Mutations in a minibinder against a gammaproteobacterial glutaredoxin domain

The surface covered by the binder is made of loops and helices, and presents a tryptophan and a phenylalanine among arginines, aliphatic side chains and accessible backbone groups. It belongs to a glutaredoxin domain-containing protein from Gammaproteobacteria. The binder, an 86-residue miniprotein, meets it mainly through helices 3 and 4. All structures are computer models, and the effects on binding are predicted from them rather than measured.

Target sequence: MADKQYPVTLFSLSWCSFCRAAKQLLTQLEIPFRVFELDQGDFLEPQRQREVRSRLQVLTRSGTLPQLFIGGDSVGGYTDSQAAARDGRLTALLEKHHITTGKP

Starting binder sequence: SHRLRRALRTIRRLVKAVGSKRLERRFERLSRRLLKLPNAEAFVRDQAGQIEKNFKRYKSPENRLVLMSDAMNALGQFVAIEEAAQ

Backbone model:
């Protein structure tokens, strides 16, 4: 699901407040990320939608969005991501995957 | 609140339009909980507007069902967060 060539990936709905909040969090922390908007583009094709939702359910055990991945590691939704940012888990995952944030 | 109730009526209309009794029952449970939360108005008004806009974009019943399932999930997340903060 998360592509190792894109170390930080957010699965998102463009209209959802929590997804917008997750984007704001990553931007404020100066973490570069790739977004898959599941309400747009190729994801509007029903088979593609079913495939990505099934994959996300397996990887995260959740039907909710957003879902944040660092490399292949699931961080979780918005509240999980906030907690990980506060308690050092997000920094540890970024270091594990050699991801450079903005200026320290 | 009159504005909160109006926004909830918008969402109810859209949930009924997709024809899922399961989502309707879920919405009604969430609606009752939202009406008890003092900070729900701004969130629900924003989400109702976004959901209505996107409902008009979608022509596929399957995509509309996914939209409303996601909408119920968003409401549920807000309710859980705010109730824990009470």
């Amino acid at each position: 699901m998360a592509d190792k060539q894109y170390p930080v990936t957010l699965f998102s709905l463009s209209w959802c407040s929590f997804c917008r909040a997750a984007k704001q969090l990553l931007t404020q922390l100066e973490i570069p990320f790739r977004v898959f908007e599941l309400d747009q583009g190729d994801f509007l094709e029903p088979q593609r939608q079913r495939e990505v939702r099934s994959r996300l359910q397996v990887l995260t055990r959740s039907g909710t969005l957003p879902q944040l991945f660092i490399g292949g590691d699931s961080v979780g939704g918005y509240t999980d991501s906030q907690a990980a940012a506060r308690d050092g888990r997000l920094t540890a995952l970024l270091e594990k995957h050699h991801i450079t944030t903005g200026k320290p | 609140s009159h504005r909160l109730r109006r926004a909830l009526r918008t969402i109810r209309r859209l949930v009924k339009a997709v024809g899922s009794k399961r989502l309707e029952r879920r919405f009604e449970r969430l609606s009752r909980r939202l009406l008890k939360l003092p900070n729900a108005e701004a969130f629900v008004r924003d989400q109702a507007g976004q959901i209505e806009k996107n409902f008009k974009r979608y022509k596929s019943p399957e995509n509309r069902l996914v939209l409303m399932s996601d909408a119920m999930n968003a409401l549920g997340q807000f309710v859980a967060i705010e109730e824990a903060a009470q």

In the starting model, target Trp15 is surrounded by binder Gln47, Gln50, Ile51, Asn54, Leu67 and Asp70, while target Phe18 meets binder Phe43, Gln77, Phe78 and Ile81. Binder Asp46, Glu62 and Asp70 form salt bridges with target Arg20, Arg50 and Arg53, respectively. Every mutation is in the binder, and each variant is built on and compared with the best design so far, initially the starting sequence.

N54W is predicted to be damaging. In helix 3, the new tryptophan rests against target Trp15, as the asparagine did. Binder Leu67 and Ala71 gain contacts with target Asp39 and Trp15, respectively, but binder Gln47 and Ile51 stop packing against Trp15, and binder Ile81 leaves target Thr79. The bulky indole may disturb the existing fit around the target's ring.

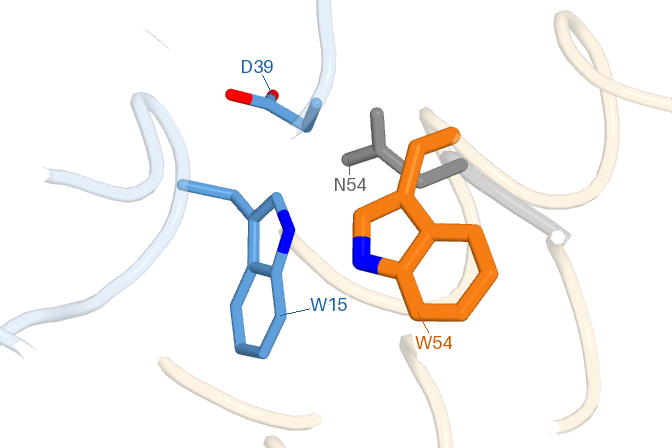
N54W with target Trp15 and Asp39, showing the old side chain in gray, the new one in orange and target residues in blue. Here and below, any dashes link polar atoms that lie close in one sampled model; some don't hold up in repeat predictions, and the text doesn't count them.

With Q50F, predicted affinity is much lower. The original helix 3 glutamine lies against target Trp15, whereas the phenylalanine variant cannot be placed reliably on the target. A rigid, nonpolar ring may be a poor substitute for a flexible, neutral amide at this spot.

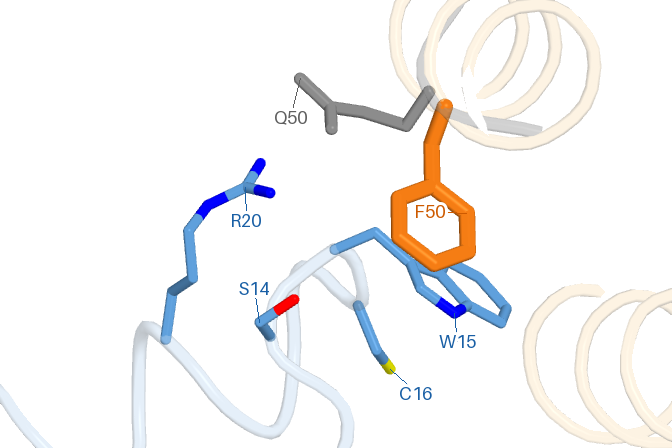
Q50F superimposed on the earlier design's pose, with target Ser14, Trp15, Cys16 and Arg20.

A71V is predicted to be advantageous and is carried forward. The alanine in helix 4 hardly reaches target Trp15, but valine packs against it. Its extra methyl groups probably fill spare room beside the indole, burying more nonpolar surface. Elsewhere, target Asp39 gains a salt bridge with binder Arg57 and a contact with binder Tyr58.

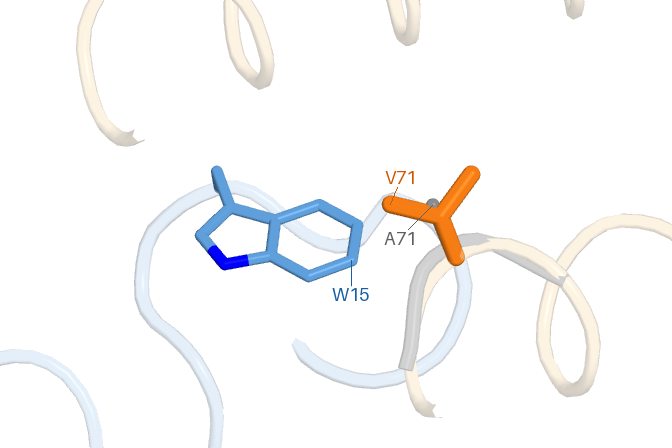
A71V with target Trp15.

E62W, made on the A71V design, is predicted to be harmful. The helix 4 glutamate touches target Arg50 and pairs with its charge; tryptophan instead lies against target Pro46 and Gln49, while binder Ala74 gains contact with target Trp15. The added packing apparently does not repay the loss of the salt bridge.

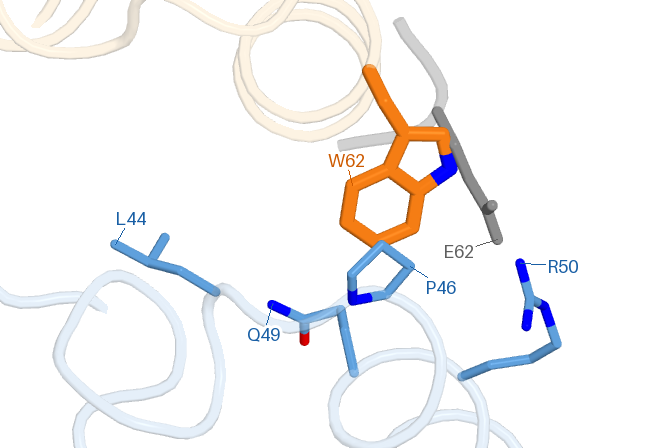
E62W with target Leu44, Pro46, Gln49 and Arg50.

Predicted affinity is far lower for N54T. Unlike asparagine, threonine keeps no consistent contact with target Trp15, and the binder shifts. Binder Arg57 and Tyr58 gain contacts around target Leu44 and Pro46, while binder Phe43 leaves target Ser17 and Phe18, and binder Asp46 loses its hydrogen bond to Ser17. Since both a large ring and a short, branched side chain fare worse, position 54 seems to depend on the particular shape of asparagine.

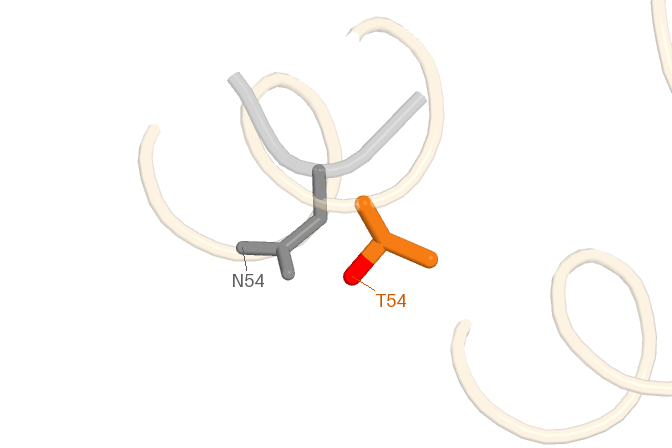
N54T, with the earlier binder superimposed on the variant's pose.

A74E is predicted to be tolerated, with essentially no change, and is not kept. Alanine in helix 4 only grazes target Cys16 and Phe18. Glutamate packs against both and hydrogen-bonds to the backbone of target Ser17 and Phe18, whose amide groups are natural partners for a carboxylate. However, binder Gln47 and Ile51 lose their hold on target Trp15, which may cancel the gain.

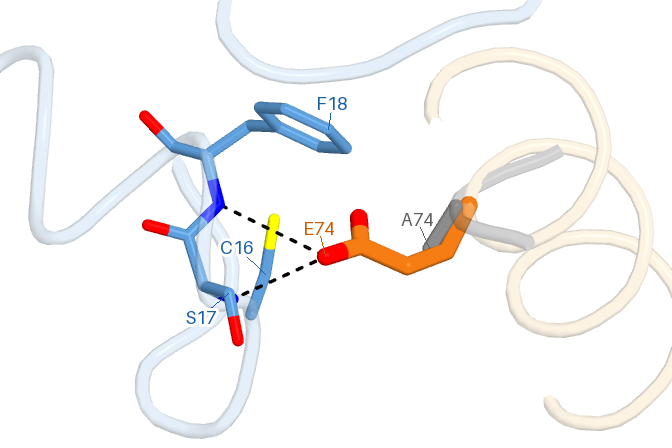
A74E with target Cys16, Ser17 and Phe18.

I51G is predicted to be severely damaging. Isoleucine supplies part of the helix 3 surface against target Trp15, and with glycine no dependable bound arrangement emerges. Glycine both removes the hydrophobic side chain and tends to destabilize helices, so either effect could contribute.

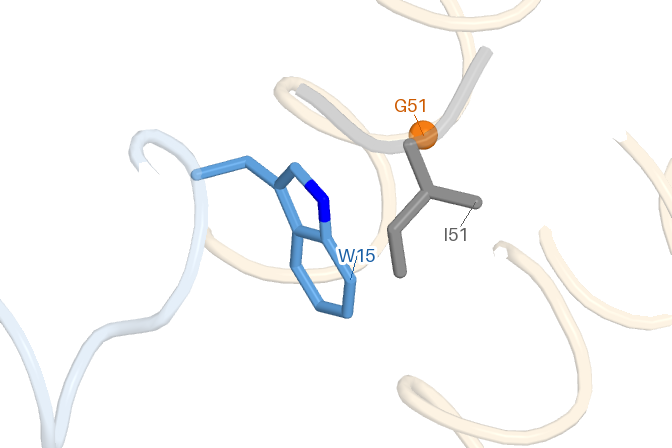
I51G with target Trp15.

For Y58L, predicted affinity is higher, making A71V+Y58L the best design so far. In the loop between helices 3 and 4, tyrosine contacts target Asp39 and Leu44, whereas leucine keeps only the Leu44 contact. Binder Ala74 also comes to rest against target Trp15. A compact aliphatic side chain may match the target leucine better, although the contacts alone do not settle the cause.

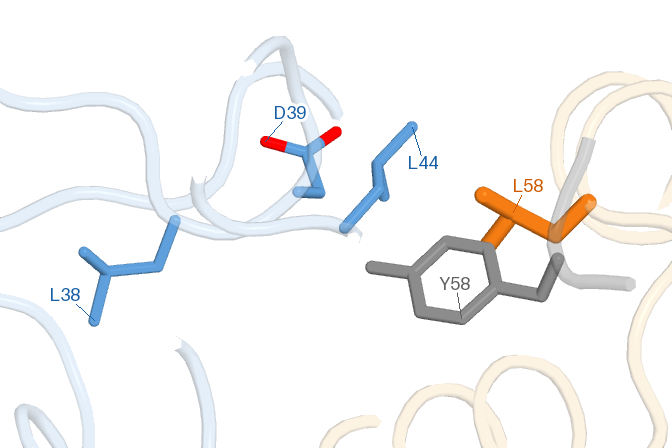
Y58L with target Leu38, Asp39 and Leu44.

On this new background, Q77L is predicted to be very harmful. The helix 4 glutamine lies against target Phe18 and Thr64 and hydrogen-bonds to the backbone of target Leu65. With leucine, the binder's placement becomes uncertain. Leucine can offer packing but no side-chain hydrogen bond, which suggests that the polar link helps to locate the helix.

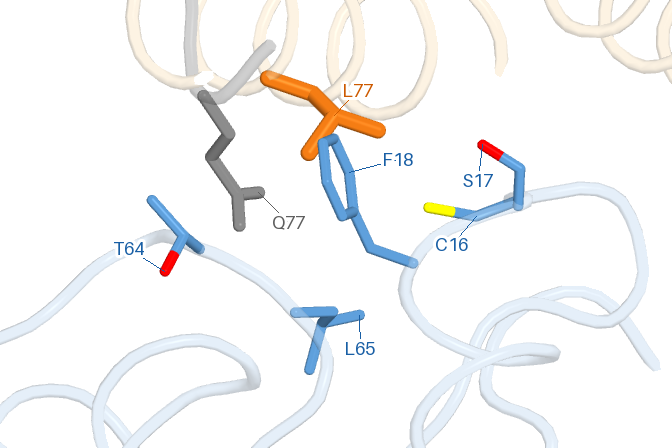
Q77L superimposed on the earlier design's pose, with target residues including Phe18, Thr64 and Leu65.

A74E, now added to A71V+Y58L, is predicted to be harmless but brings no clear gain, so alanine stays. Glutamate preserves the alanine's contact with target Trp15, extends to Cys16 and Phe18, and hydrogen-bonds to the Ser17 backbone. Meanwhile, binder Gln47 loses its hydrogen bond to the Trp15 backbone, and binder Ile51 loses its packing there. Again, new contacts seem to come at the expense of those from helix 3.

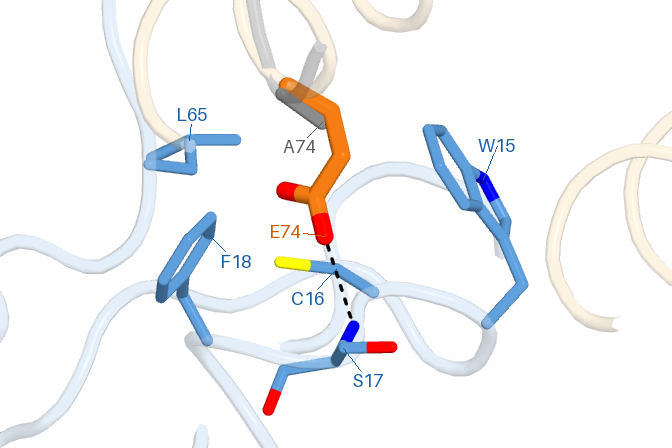
A74E with target Trp15, Cys16, Ser17, Phe18 and Leu65.

D70A gives a much lower predicted affinity. From helix 4, the aspartate touches target Leu13 and Trp15 and forms a salt bridge with target Arg53. The alanine variant has no well-defined binding mode, plausibly because a methyl group provides neither the charge nor the reach of aspartate.

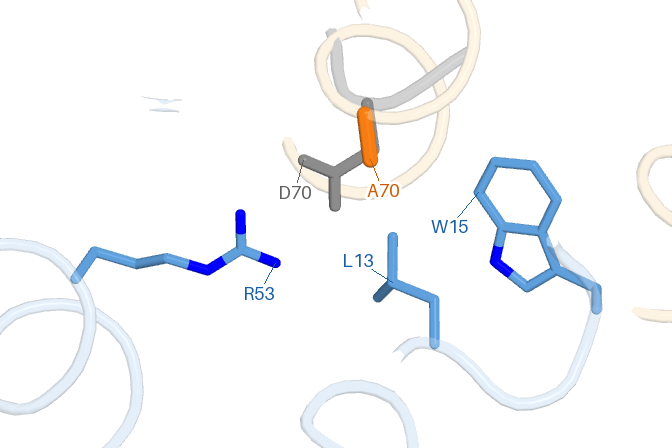
D70A superimposed on the earlier design's pose, with target Leu13, Trp15 and Arg53.

Q50K is predicted to be strongly damaging. In the best design so far, the glutamine only brushes target Trp15 and Arg20, yet the lysine variant yields no convincing complex. Such light contacts do not explain so large an effect. Repulsion from Arg20 could contribute for lysine, but uncharged phenylalanine also fares badly, so the position may need a side chain that is both neutral and polar.

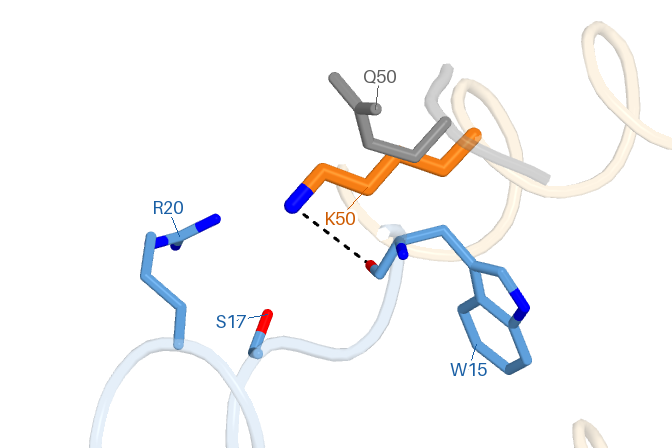
Q50K with target Trp15, Ser17 and Arg20.

Predicted affinity falls sharply with R57Y. The helix 3 arginine forms a salt bridge with target Asp39 and a hydrogen bond to its backbone. Tyrosine makes neither and only skims target Leu44, which also loses its contact with binder Leu58. The long, positively charged side chain probably secures this end of the helix and the adjoining loop.

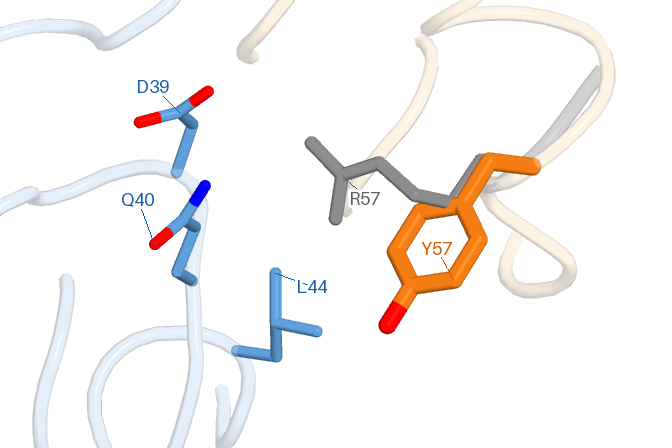
R57Y with target Asp39, Gln40 and Leu44.

V66W leaves predicted affinity about the same and is not adopted. Valine in helix 4 contacts target Gln49; tryptophan retains that contact and reaches target Arg53, while binder Asn63 gains packing against target Leu44. There appears to be room for a large ring here, but touching more of the target brings no evident benefit.

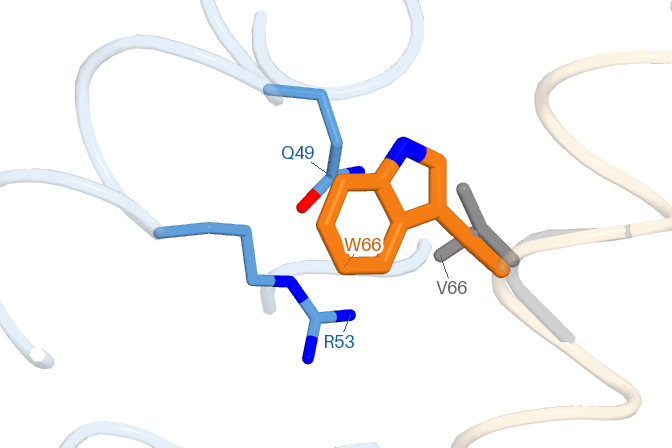
V66W with target Gln49 and Arg53.

E62Y is predicted to be highly damaging. Glutamate rests against target Pro46 and pairs with target Arg50. The variant is modelled in a different pose, with tyrosine hydrogen-bonded to target Thr9 and lying against target Leu59, Phe69 and Gly72. Those contacts reflect a relocated binder and add nothing at the original site. Together with E62W, this suggests that the charge pair is worth more here than aromatic surface.

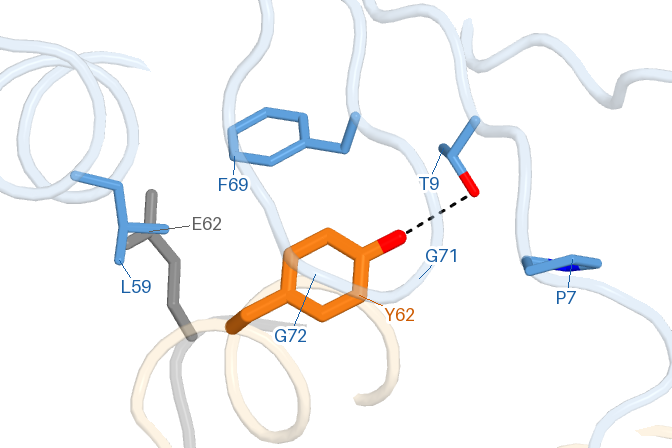
E62Y, with the earlier binder superimposed on the variant's pose, near target residues including Thr9, Leu59, Phe69 and Gly72.

F78Y is predicted to be tolerated, with little difference either way, and phenylalanine is retained. Both rings pack from helix 4 against target Phe18. The added hydroxyl gains no hydrogen bond to the target, so the shared aromatic ring probably does the work.

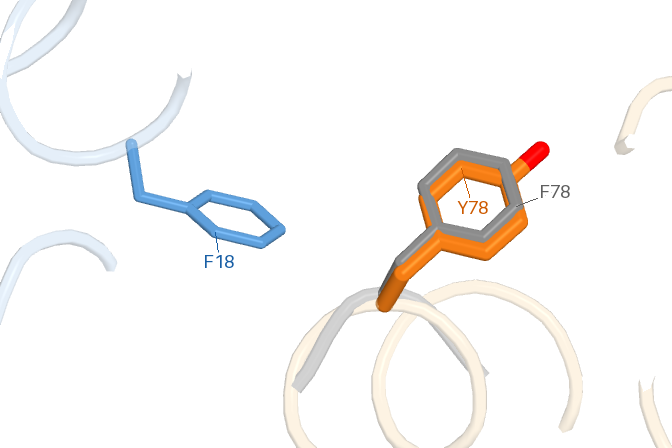
F78Y with target Phe18.

For D46N, predicted affinity is far lower. The helix 3 aspartate forms a salt bridge with target Arg20, and the asparagine variant cannot be positioned with confidence. Because the side chains are nearly the same size and shape, the missing negative charge is the likeliest explanation.

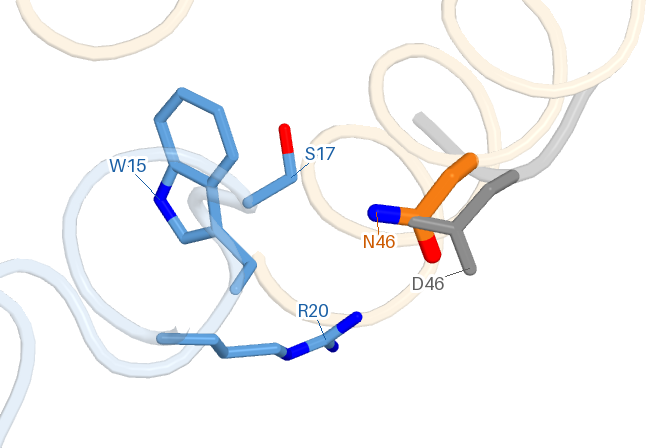
D46N superimposed on the earlier design's pose, with target Trp15, Ser17 and Arg20.

F43S is predicted to be very harmful. Phenylalanine in helix 3 covers target Ser17 and Phe18, and with serine the bound geometry is unresolved. A small polar side chain presumably cannot replace the broad hydrophobic contact with the target's ring.

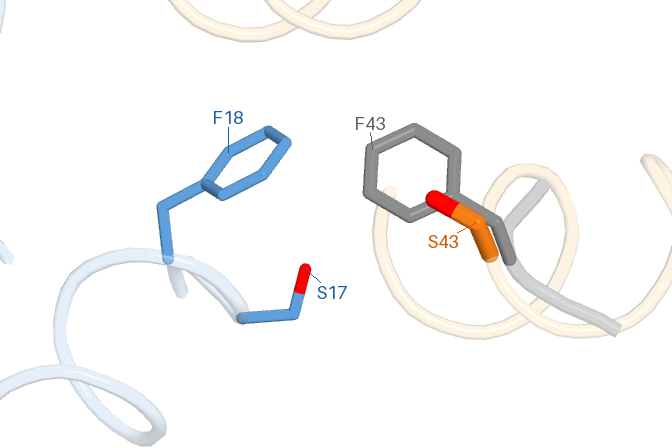
F43S superimposed on the earlier design's pose, with target Ser17 and Phe18.

D70W greatly lowers predicted affinity. Whereas aspartate fits against target Leu13 and Trp15 and pairs with Arg53, tryptophan gives no trustworthy model of the complex. Crowding may play a part, but the similar result with the much smaller alanine points to the loss of the carboxylate as a common cause.

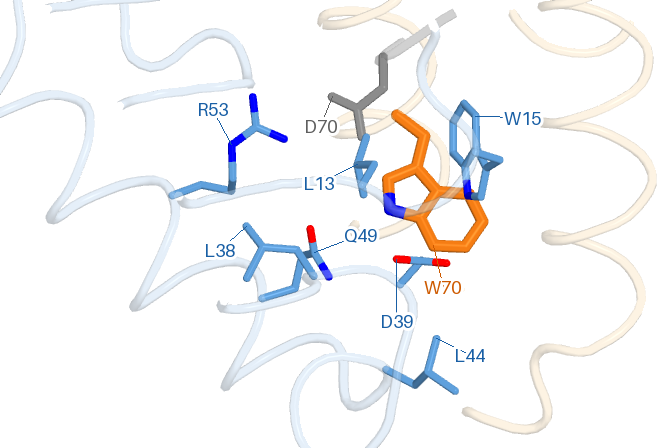
D70W with target residues including Leu13, Trp15 and Arg53.

The best design overall is A71V+Y58L. Its predicted binding is much better than that of the starting design, and its interface is modelled with confidence.

Final binder sequence: SHRLRRALRTIRRLVKAVGSKRLERRFERLSRRLLKLPNAEAFVRDQAGQIEKNFKRLKSPENRLVLMSDVMNALGQFVAIEEAAQ

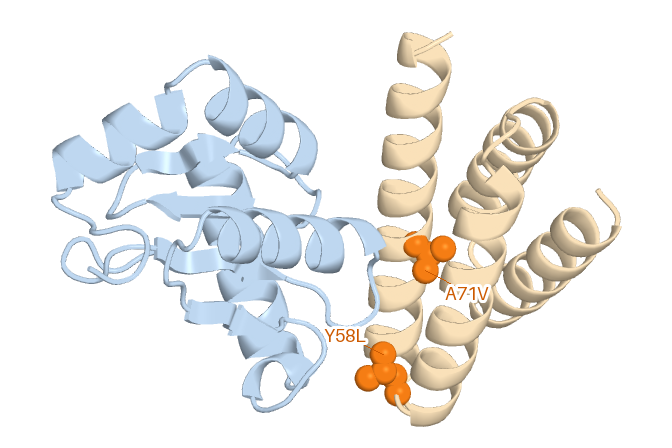
The whole final complex, with the target in pale blue, the binder in pale orange and the A71V+Y58L side chains as orange spheres.

The predictions favor a binder that fits closely around target Trp15 and Phe18. Around Trp15, this means aliphatic side chains at binder Ile51 and Val71 and neutral amides at Asn54 and nearby Gln50. Binder Gln47 and Leu67 also make contact there, although neither is tested by mutation. Against Phe18, the preferred binder has phenylalanine at position 43, phenylalanine or tyrosine at 78, and glutamine at 77, which also hydrogen-bonds to the target backbone. In the binder loop, leucine at 58 is favored over tyrosine as a partner for target Leu44.

Around this core, the predictions favor complementary charges: binder Asp46, Glu62 and Asp70 opposite target Arg20, Arg50 and Arg53, and binder Arg57 opposite target Asp39. They disfavor exchanging these charges for neutral or aromatic groups, cutting back the hydrophobic side chains at 43 and 51, and the tested replacements of the amides at 50, 54 and 77. Tryptophan at 66 and glutamate at 74 add contacts without a net predicted benefit. The predicted gains come from modest aliphatic substitutions that leave the charge pairs in place.